A minibinder against a Bacillus metallophosphoesterase

The binder covered a run of strands and an adjoining helical patch on a metallophosphoesterase from Bacillus sp. MUM 116. All structures were predicted and every verdict on binding was computed from them, so nothing was measured.

The target, possibly one domain of the protein: MMIDPNQIFEQSKDVIVSNMGQEKVMLSIANGRYYNLGELGGDIWELLCEPKTINQLISELLEVYDVDRVQCEQQVSTFLRHLFEEQLIKFS

The 72-residue starting binder: SYKNLMDFVRSHVKDLDAVLSAEEEKELARDAREWMKKNPIPLGFDPSGNESEEDILKFLRQIIEVLKKMEQ

Predicted starting complex, target first:
């Protein structure tokens, strides 16, 4: 876990986004790869339409989902790291 | 070699400016769906893998437009 709680994330501009049912799918133009974010990952992506910290994302997700906070923190942290590694999000 | 989806699309669409027939589009969408099932990147919690052909075509058309701009 290497996410600075003060780090602000934003969407990368070099991505193609499409909806497949309730799920978001994406292609990174930088690496040509296809991703299916699922429904929850799609919601996180939508929240990043405005730059946010991880704690802002967690707080907003907990308003919508009835899940344990610690598990939400772990899942969001892992997901953001993967998005960053795949260049789908960047530091603001 | 199809290491990623963009390479898959480029290899299957020989002329980026050509208008595909309805049957060609259906075949492309079906082939892309099969490729995507075999080549998932595990990012996301519940990928279904059973996407509709129309949703896939919308996505592929966006990819084709990007490829056209890159090769101009």

At the start, the binder's first helix laid L5 and M6 against target L27 and G32. Its second touched target Y34, and its third set F59 across the strands. Between those two helices, a long loop reached over target Y35 toward the helical patch.

The first variant, D17N/I41Q, appeared to enhance predicted binding and became the incumbent, the design on which subsequent substitutions were made. Position 17 had no steady target contact either way. In the long loop, Q41 kept target Y35 and exchanged R33 for Y34, while binder D55 lost its hydrogen bond to target G21. These contacts did not readily explain the gain.

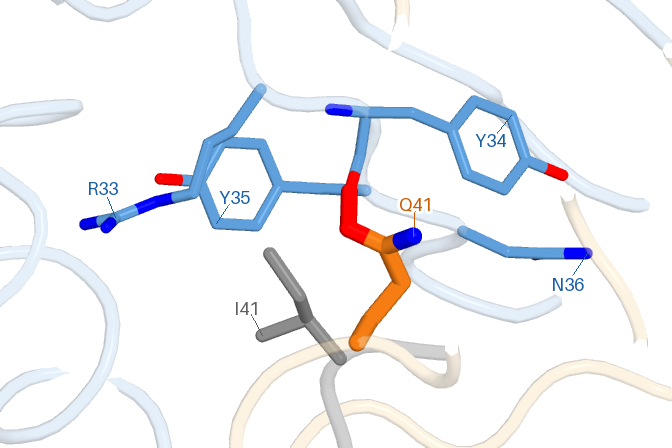
I41Q beside target R33 to N36, with the old side chain gray, the new one orange and target residues blue. Here and below, any dashes link polar atoms that lie close in one sampled model; a bond that most other predictions lack is treated as absent in the text.

Against the incumbent, N4R/P42I was predicted to be a far poorer binder. N4, just before the first helix, had hydrogen-bonded to the backbone of target N31, and loop residue P42 had rested on target Y35 and E86. The variant could not be placed reliably, leaving the cause open.

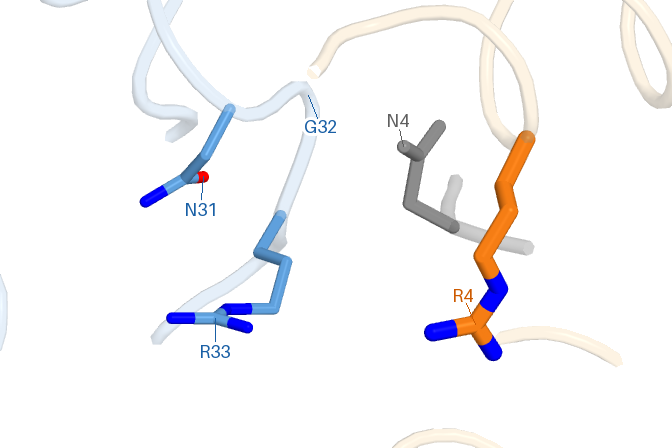
N4R, laid onto the earlier pose, beside target N31, G32 and R33.

The D55N variant bound far more weakly in the prediction. This third-helix position touched target M20 with or without its charge, yet in the loop S48 lost its hydrogen bond to target E23 and F45 left target F79. The damage may have been indirect.

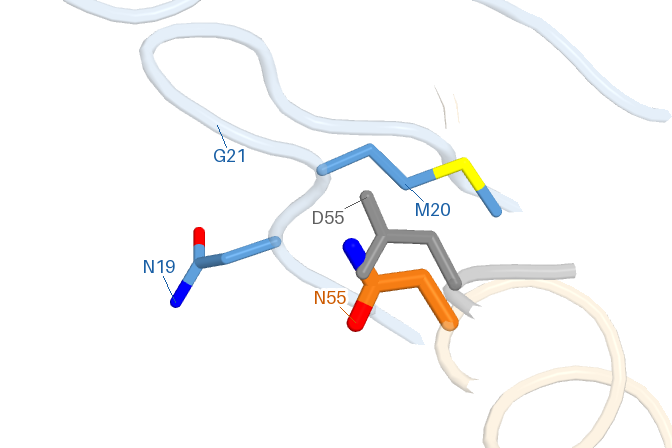
D55N beside target N19, M20 and G21.

With M6F/Q41I installed, the binder was expected to be about equivalent, and the incumbent stayed. F6 covered the same target residues as methionine, L27, I29 and G32, but lacked the backbone hydrogen bond to G32. I41 returned to target R33, and binder W35 gained target Y34. Gains and losses may have cancelled.

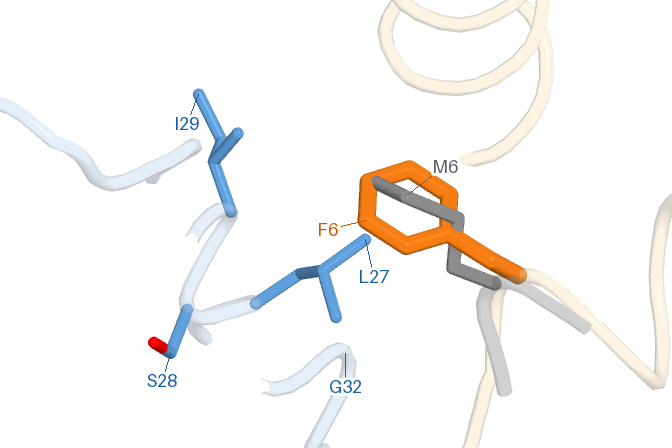
M6F beside target L27, I29 and G32.

After M36I/F45L, computed affinity was far lower. Second-helix position 36 still touched target Y34. In the incumbent, F45 lay among target Y35, L37, F79, H82, L83, E86 and L88; leucine kept only Y35 and F79, though it added a backbone bond to target N36. Lost nonpolar burial was a plausible cause, but the substitutions were not separated.

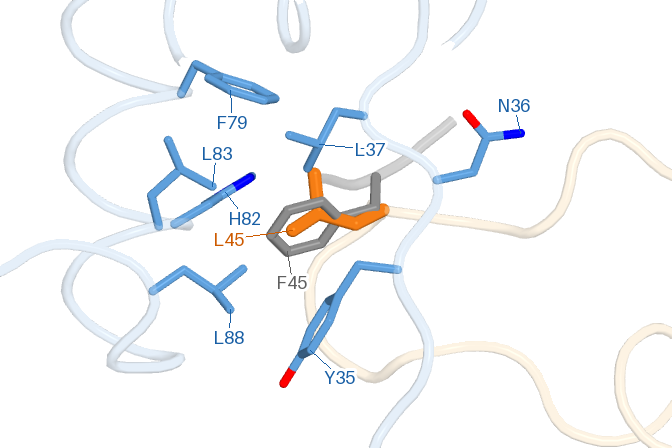
F45L among target Y35, L37, F79, H82 and L83.

In the presence of L5A/E51M, modelled binding was greatly diminished. Alanine kept the backbone bond to target G32 but could not reach L27 and Y34 as leucine had. In the loop, M51 still touched target M20 but gave up glutamate's hydrogen bonds to Y34 and N36. Either loss could have mattered.

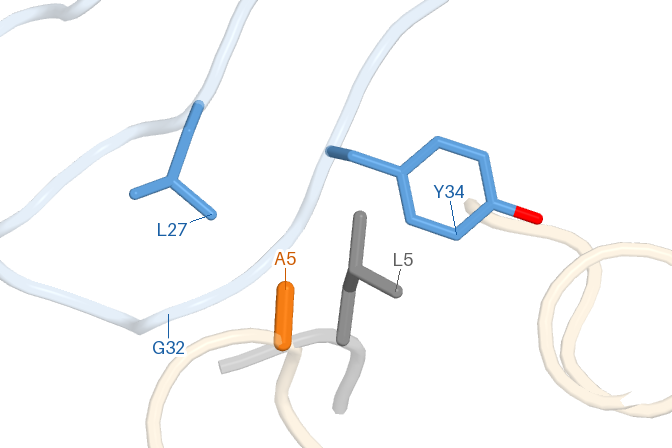
L5A beside target L27, G32 and Y34.

Q41I/E51H was predicted to make a better binder, and it became the incumbent. H51 stayed on target M20 and hydrogen-bonded to E23 instead of Y34 and N36, while I41 lay against target R33 and Y35. Histidine can donate a hydrogen bond to a carboxylate that glutamate would repel, which may have helped, although E51H was never tried alone.

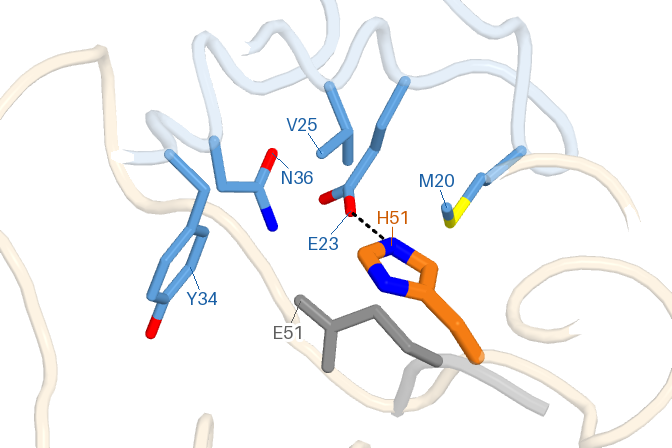
E51H beside target M20, E23, Y34 and N36.

All told, the S48D variant bound much the same in the model and was not kept. Loop residue 48 lost its side-chain hydrogen bond to target E23 but kept the backbone one, and binder G49 added another, perhaps in compensation.

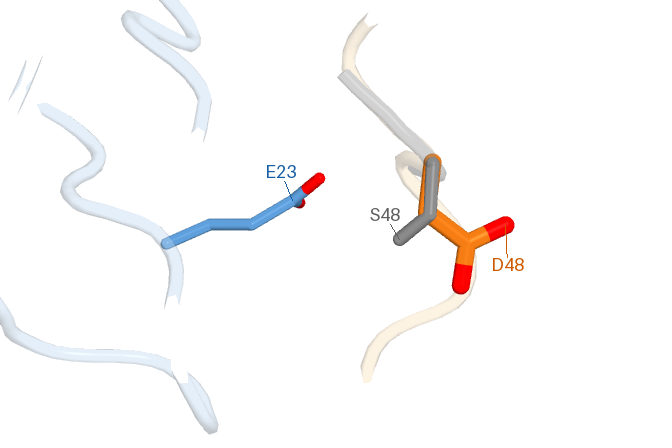
S48D beside target E23.

With F45V installed, the binder was expected to be far inferior. In this incumbent the ring sat in the helical patch, against target L40, G41, I44, Q75 and F79. Valine reached only target G38, and binder W35, M36 and N39 lost interactions with target Y34. The larger side chain seemed to have anchored the loop.

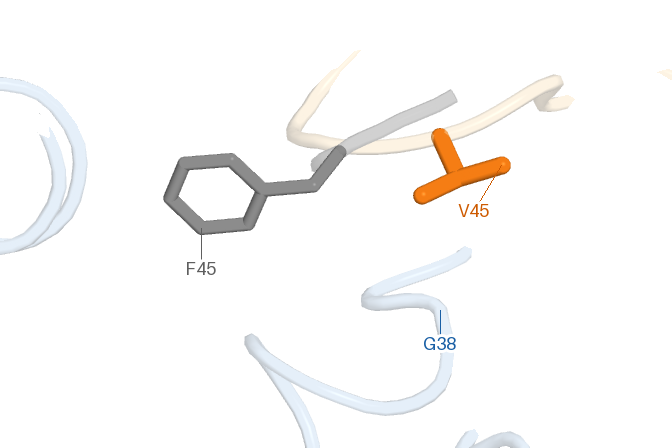
F45V near target G38, with the old binder laid onto the new pose.

After L5Q, predicted affinity was much lower. Glutamine still touched target L27 and Y34, but the backbone bonds from binder residues 5 and 6 to target G32 disappeared. A polar amide probably suited this greasy surface poorly.

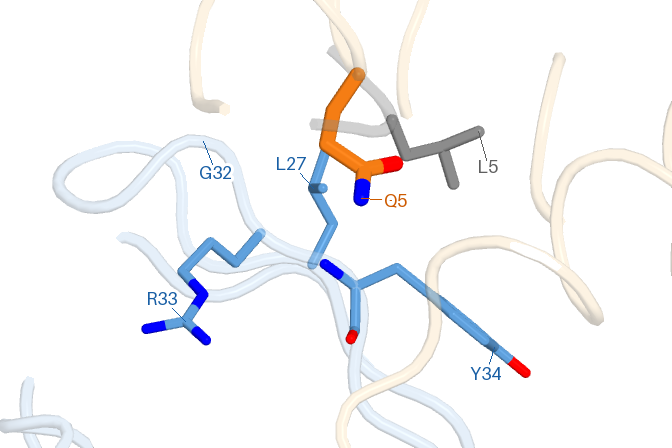
L5Q beside target L27, G32 and Y34.

In the presence of N4G/I41A, computed binding was sharply diminished. G4 lost target N31 and R33 and only grazed G32, while A41 traded target R33 for Y34. Farther along the loop, L43 lost target L37 and L83. Trimming both side chains may have loosened the fit, with neither separately to blame.

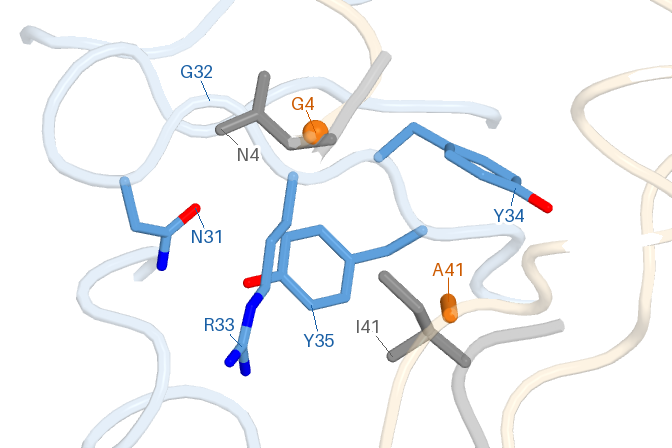
I41A and N4G beside target N31 to Y35.

Against the incumbent, L43V/I56F was predicted to be far poorer. L43 had spanned target Y35, L37, F79, H82 and L83, whereas the shorter valine merely brushed H82. On the third helix, F56 scarcely met target M20, where isoleucine had packed. Both positions stayed hydrophobic, suggesting a problem of shape.

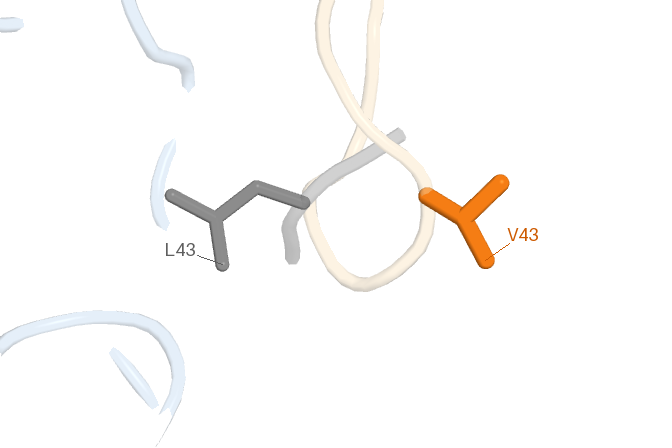
L43V, with the old binder laid onto the new pose.

The F45I/F59G variant was modelled as binding far more weakly. It removed the ring from the helical patch along with the ring covering target I16, S18, M20, V25, M26, L27 and Y34. Glycine would leave that broad surface bare, but no dependable pose emerged to apportion the loss.

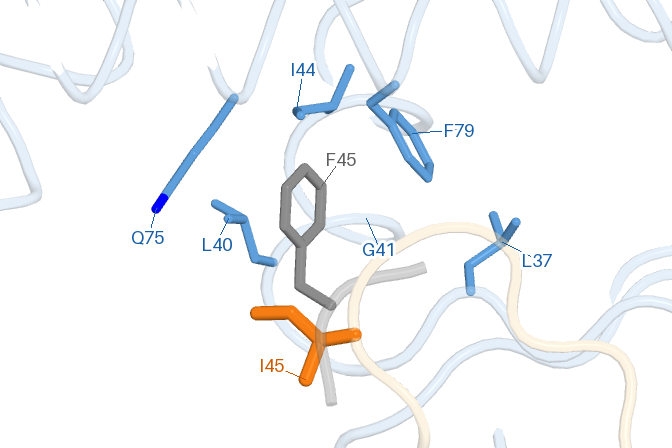
F45I beside target L40, G41, I44, Q75 and F79.

With N4A/I56L installed, the binder was expected to be greatly inferior. N4 had contacted target N31, G32 and R33, and I56 had contacted target M20. The new placement was too uncertain to show why such modest changes cost so much.

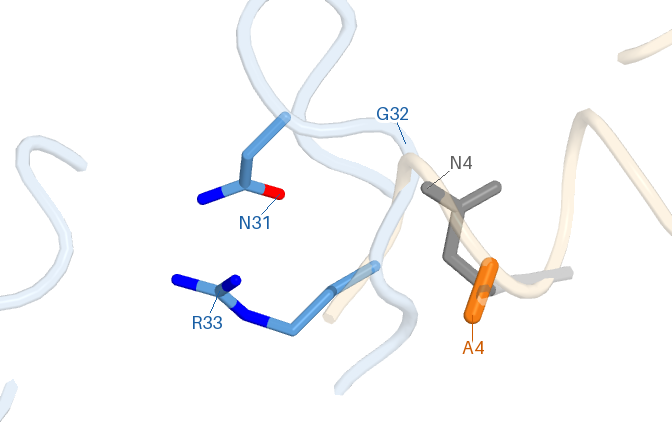
N4A, laid onto the earlier pose, beside target N31, G32 and R33.

After P40V, predicted affinity was higher, and this variant became the incumbent. The loop proline had hardly touched target Y34; valine lay along Y34, Y35 and N36, and binder I41 gained a backbone hydrogen bond to Y34. Removing proline's constraint probably let the loop pair with the target strand. The gain came despite lost hydrogen bonds from binder N4 and M6 to target N31 and G32.

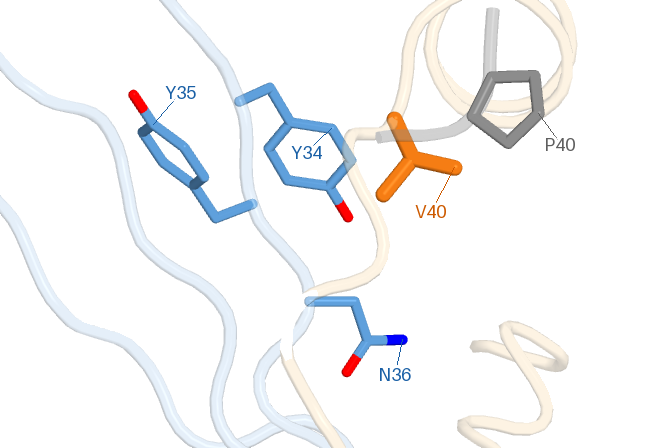
P40V beside target Y34, Y35 and N36.

In the presence of L43E, modelled binding was diminished. Leucine had touched target Y35 and H82 and made a backbone bond to N36; glutamate held no lasting contact. Binder G44 also lost its bond to N36. The cost of burying a charge may have pulled this stretch away.

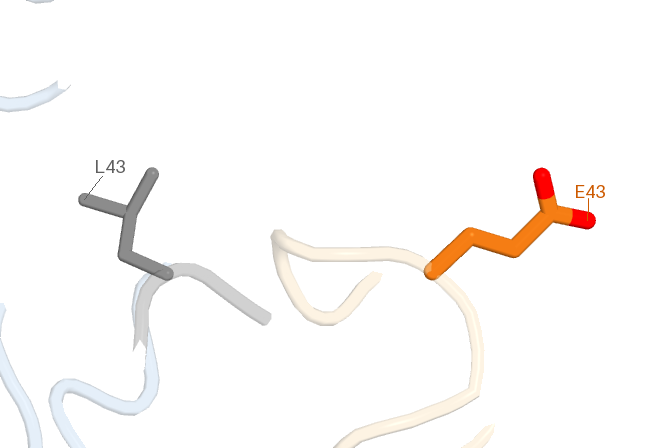
L43E, with the old binder laid onto the new pose.

I41P/H51Y was predicted to leave a poorer binder. P41 lost isoleucine's backbone bonds to target Y34 and N36, and binder V40 came off that strand. Y51 hydrogen-bonded to target N36 instead of E23. Proline lacks a backbone NH, making disrupted pairing a likely cause, though tyrosine could have contributed.

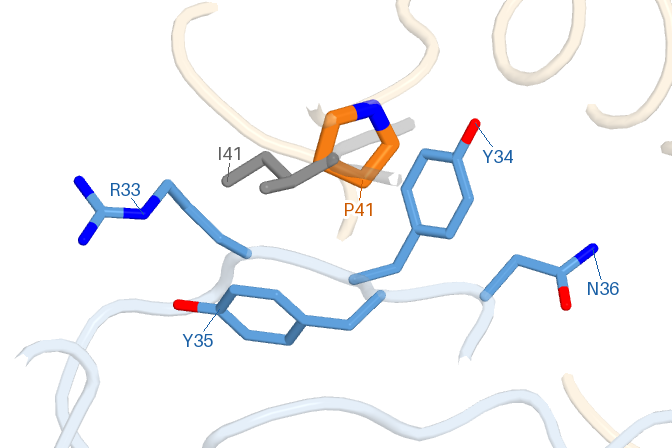
I41P beside target R33 to N36.

All told, M6I/F45I was computed to bind about as well as the incumbent, and was not kept. I6 retained target L27 and I29 and added G32, while I45 kept only target Q75. The contacts did not explain why losing the ring was tolerated here; perhaps the paired loop now depended on it less.

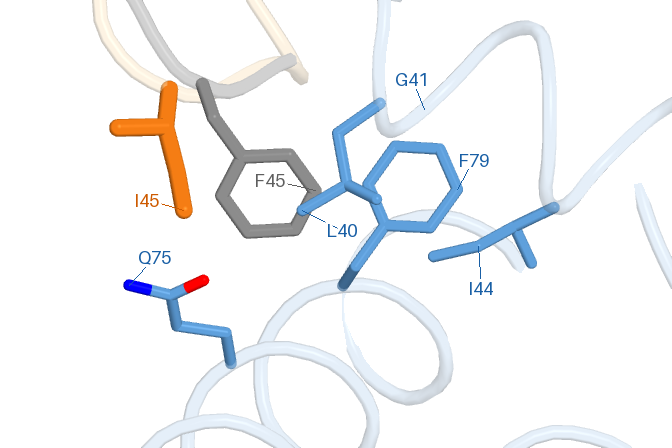
F45I beside target L40, G41, I44, Q75 and F79.

After H51L/I56T, predicted affinity was about the same, and the incumbent stayed. L51 kept target M20 but lost the hydrogen bond to E23, and T56 only skimmed M20. Binder D55 and I63 gained contacts with target N19 and I16. Neither the histidine's bond nor the isoleucine's packing seemed essential in this background.

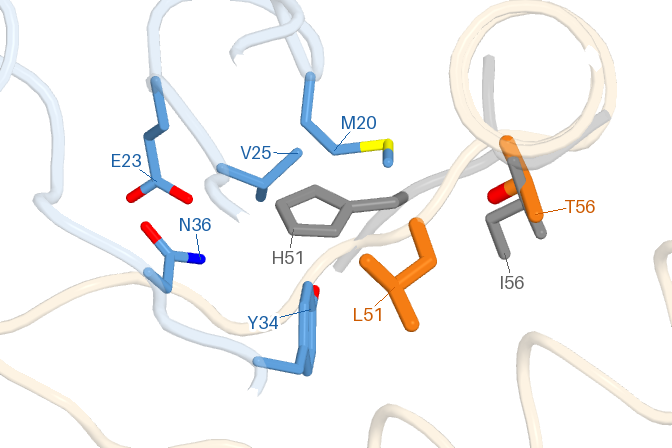
H51L and I56T near target M20, E23, V25, Y34 and N36.

The best design was therefore the P40V variant, carrying D17N/P40V/E51H relative to the start, with isoleucine restored at 41. It was predicted to bind far better than the starting design, through a confidently modelled interface.

Its sequence: SYKNLMDFVRSHVKDLNAVLSAEEEKELARDAREWMKKNVIPLGFDPSGNHSEEDILKFLRQIIEVLKKMEQ

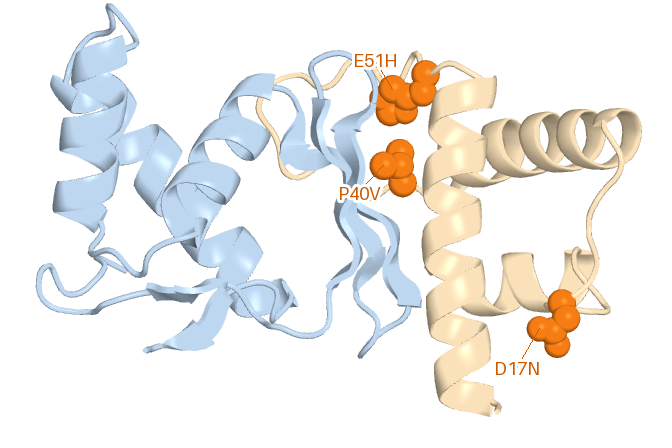
The final complex, with the target pale blue, the binder pale orange and side chains differing from the start as orange spheres.

The predictions favored hydrophobic cover for the target's strands: leucine at binder position 5 against target L27 and Y34, and a broad ring at binder 59, although F59 was never changed alone. They favored a loop able to pair its backbone with target Y34 and N36, with valine at 40, isoleucine at 41, leucine at 43 and phenylalanine at 45 reaching the helical patch. Aspartate was preferred to asparagine at binder 55, while positions 6, 48 and 51 allowed some latitude. The changes to avoid were a polar residue at 5, a negative charge at 43, proline at 40 and probably 41, and smaller side chains at 43 or 45, although isoleucine at 45 was tolerated alongside M6I once V40 was present.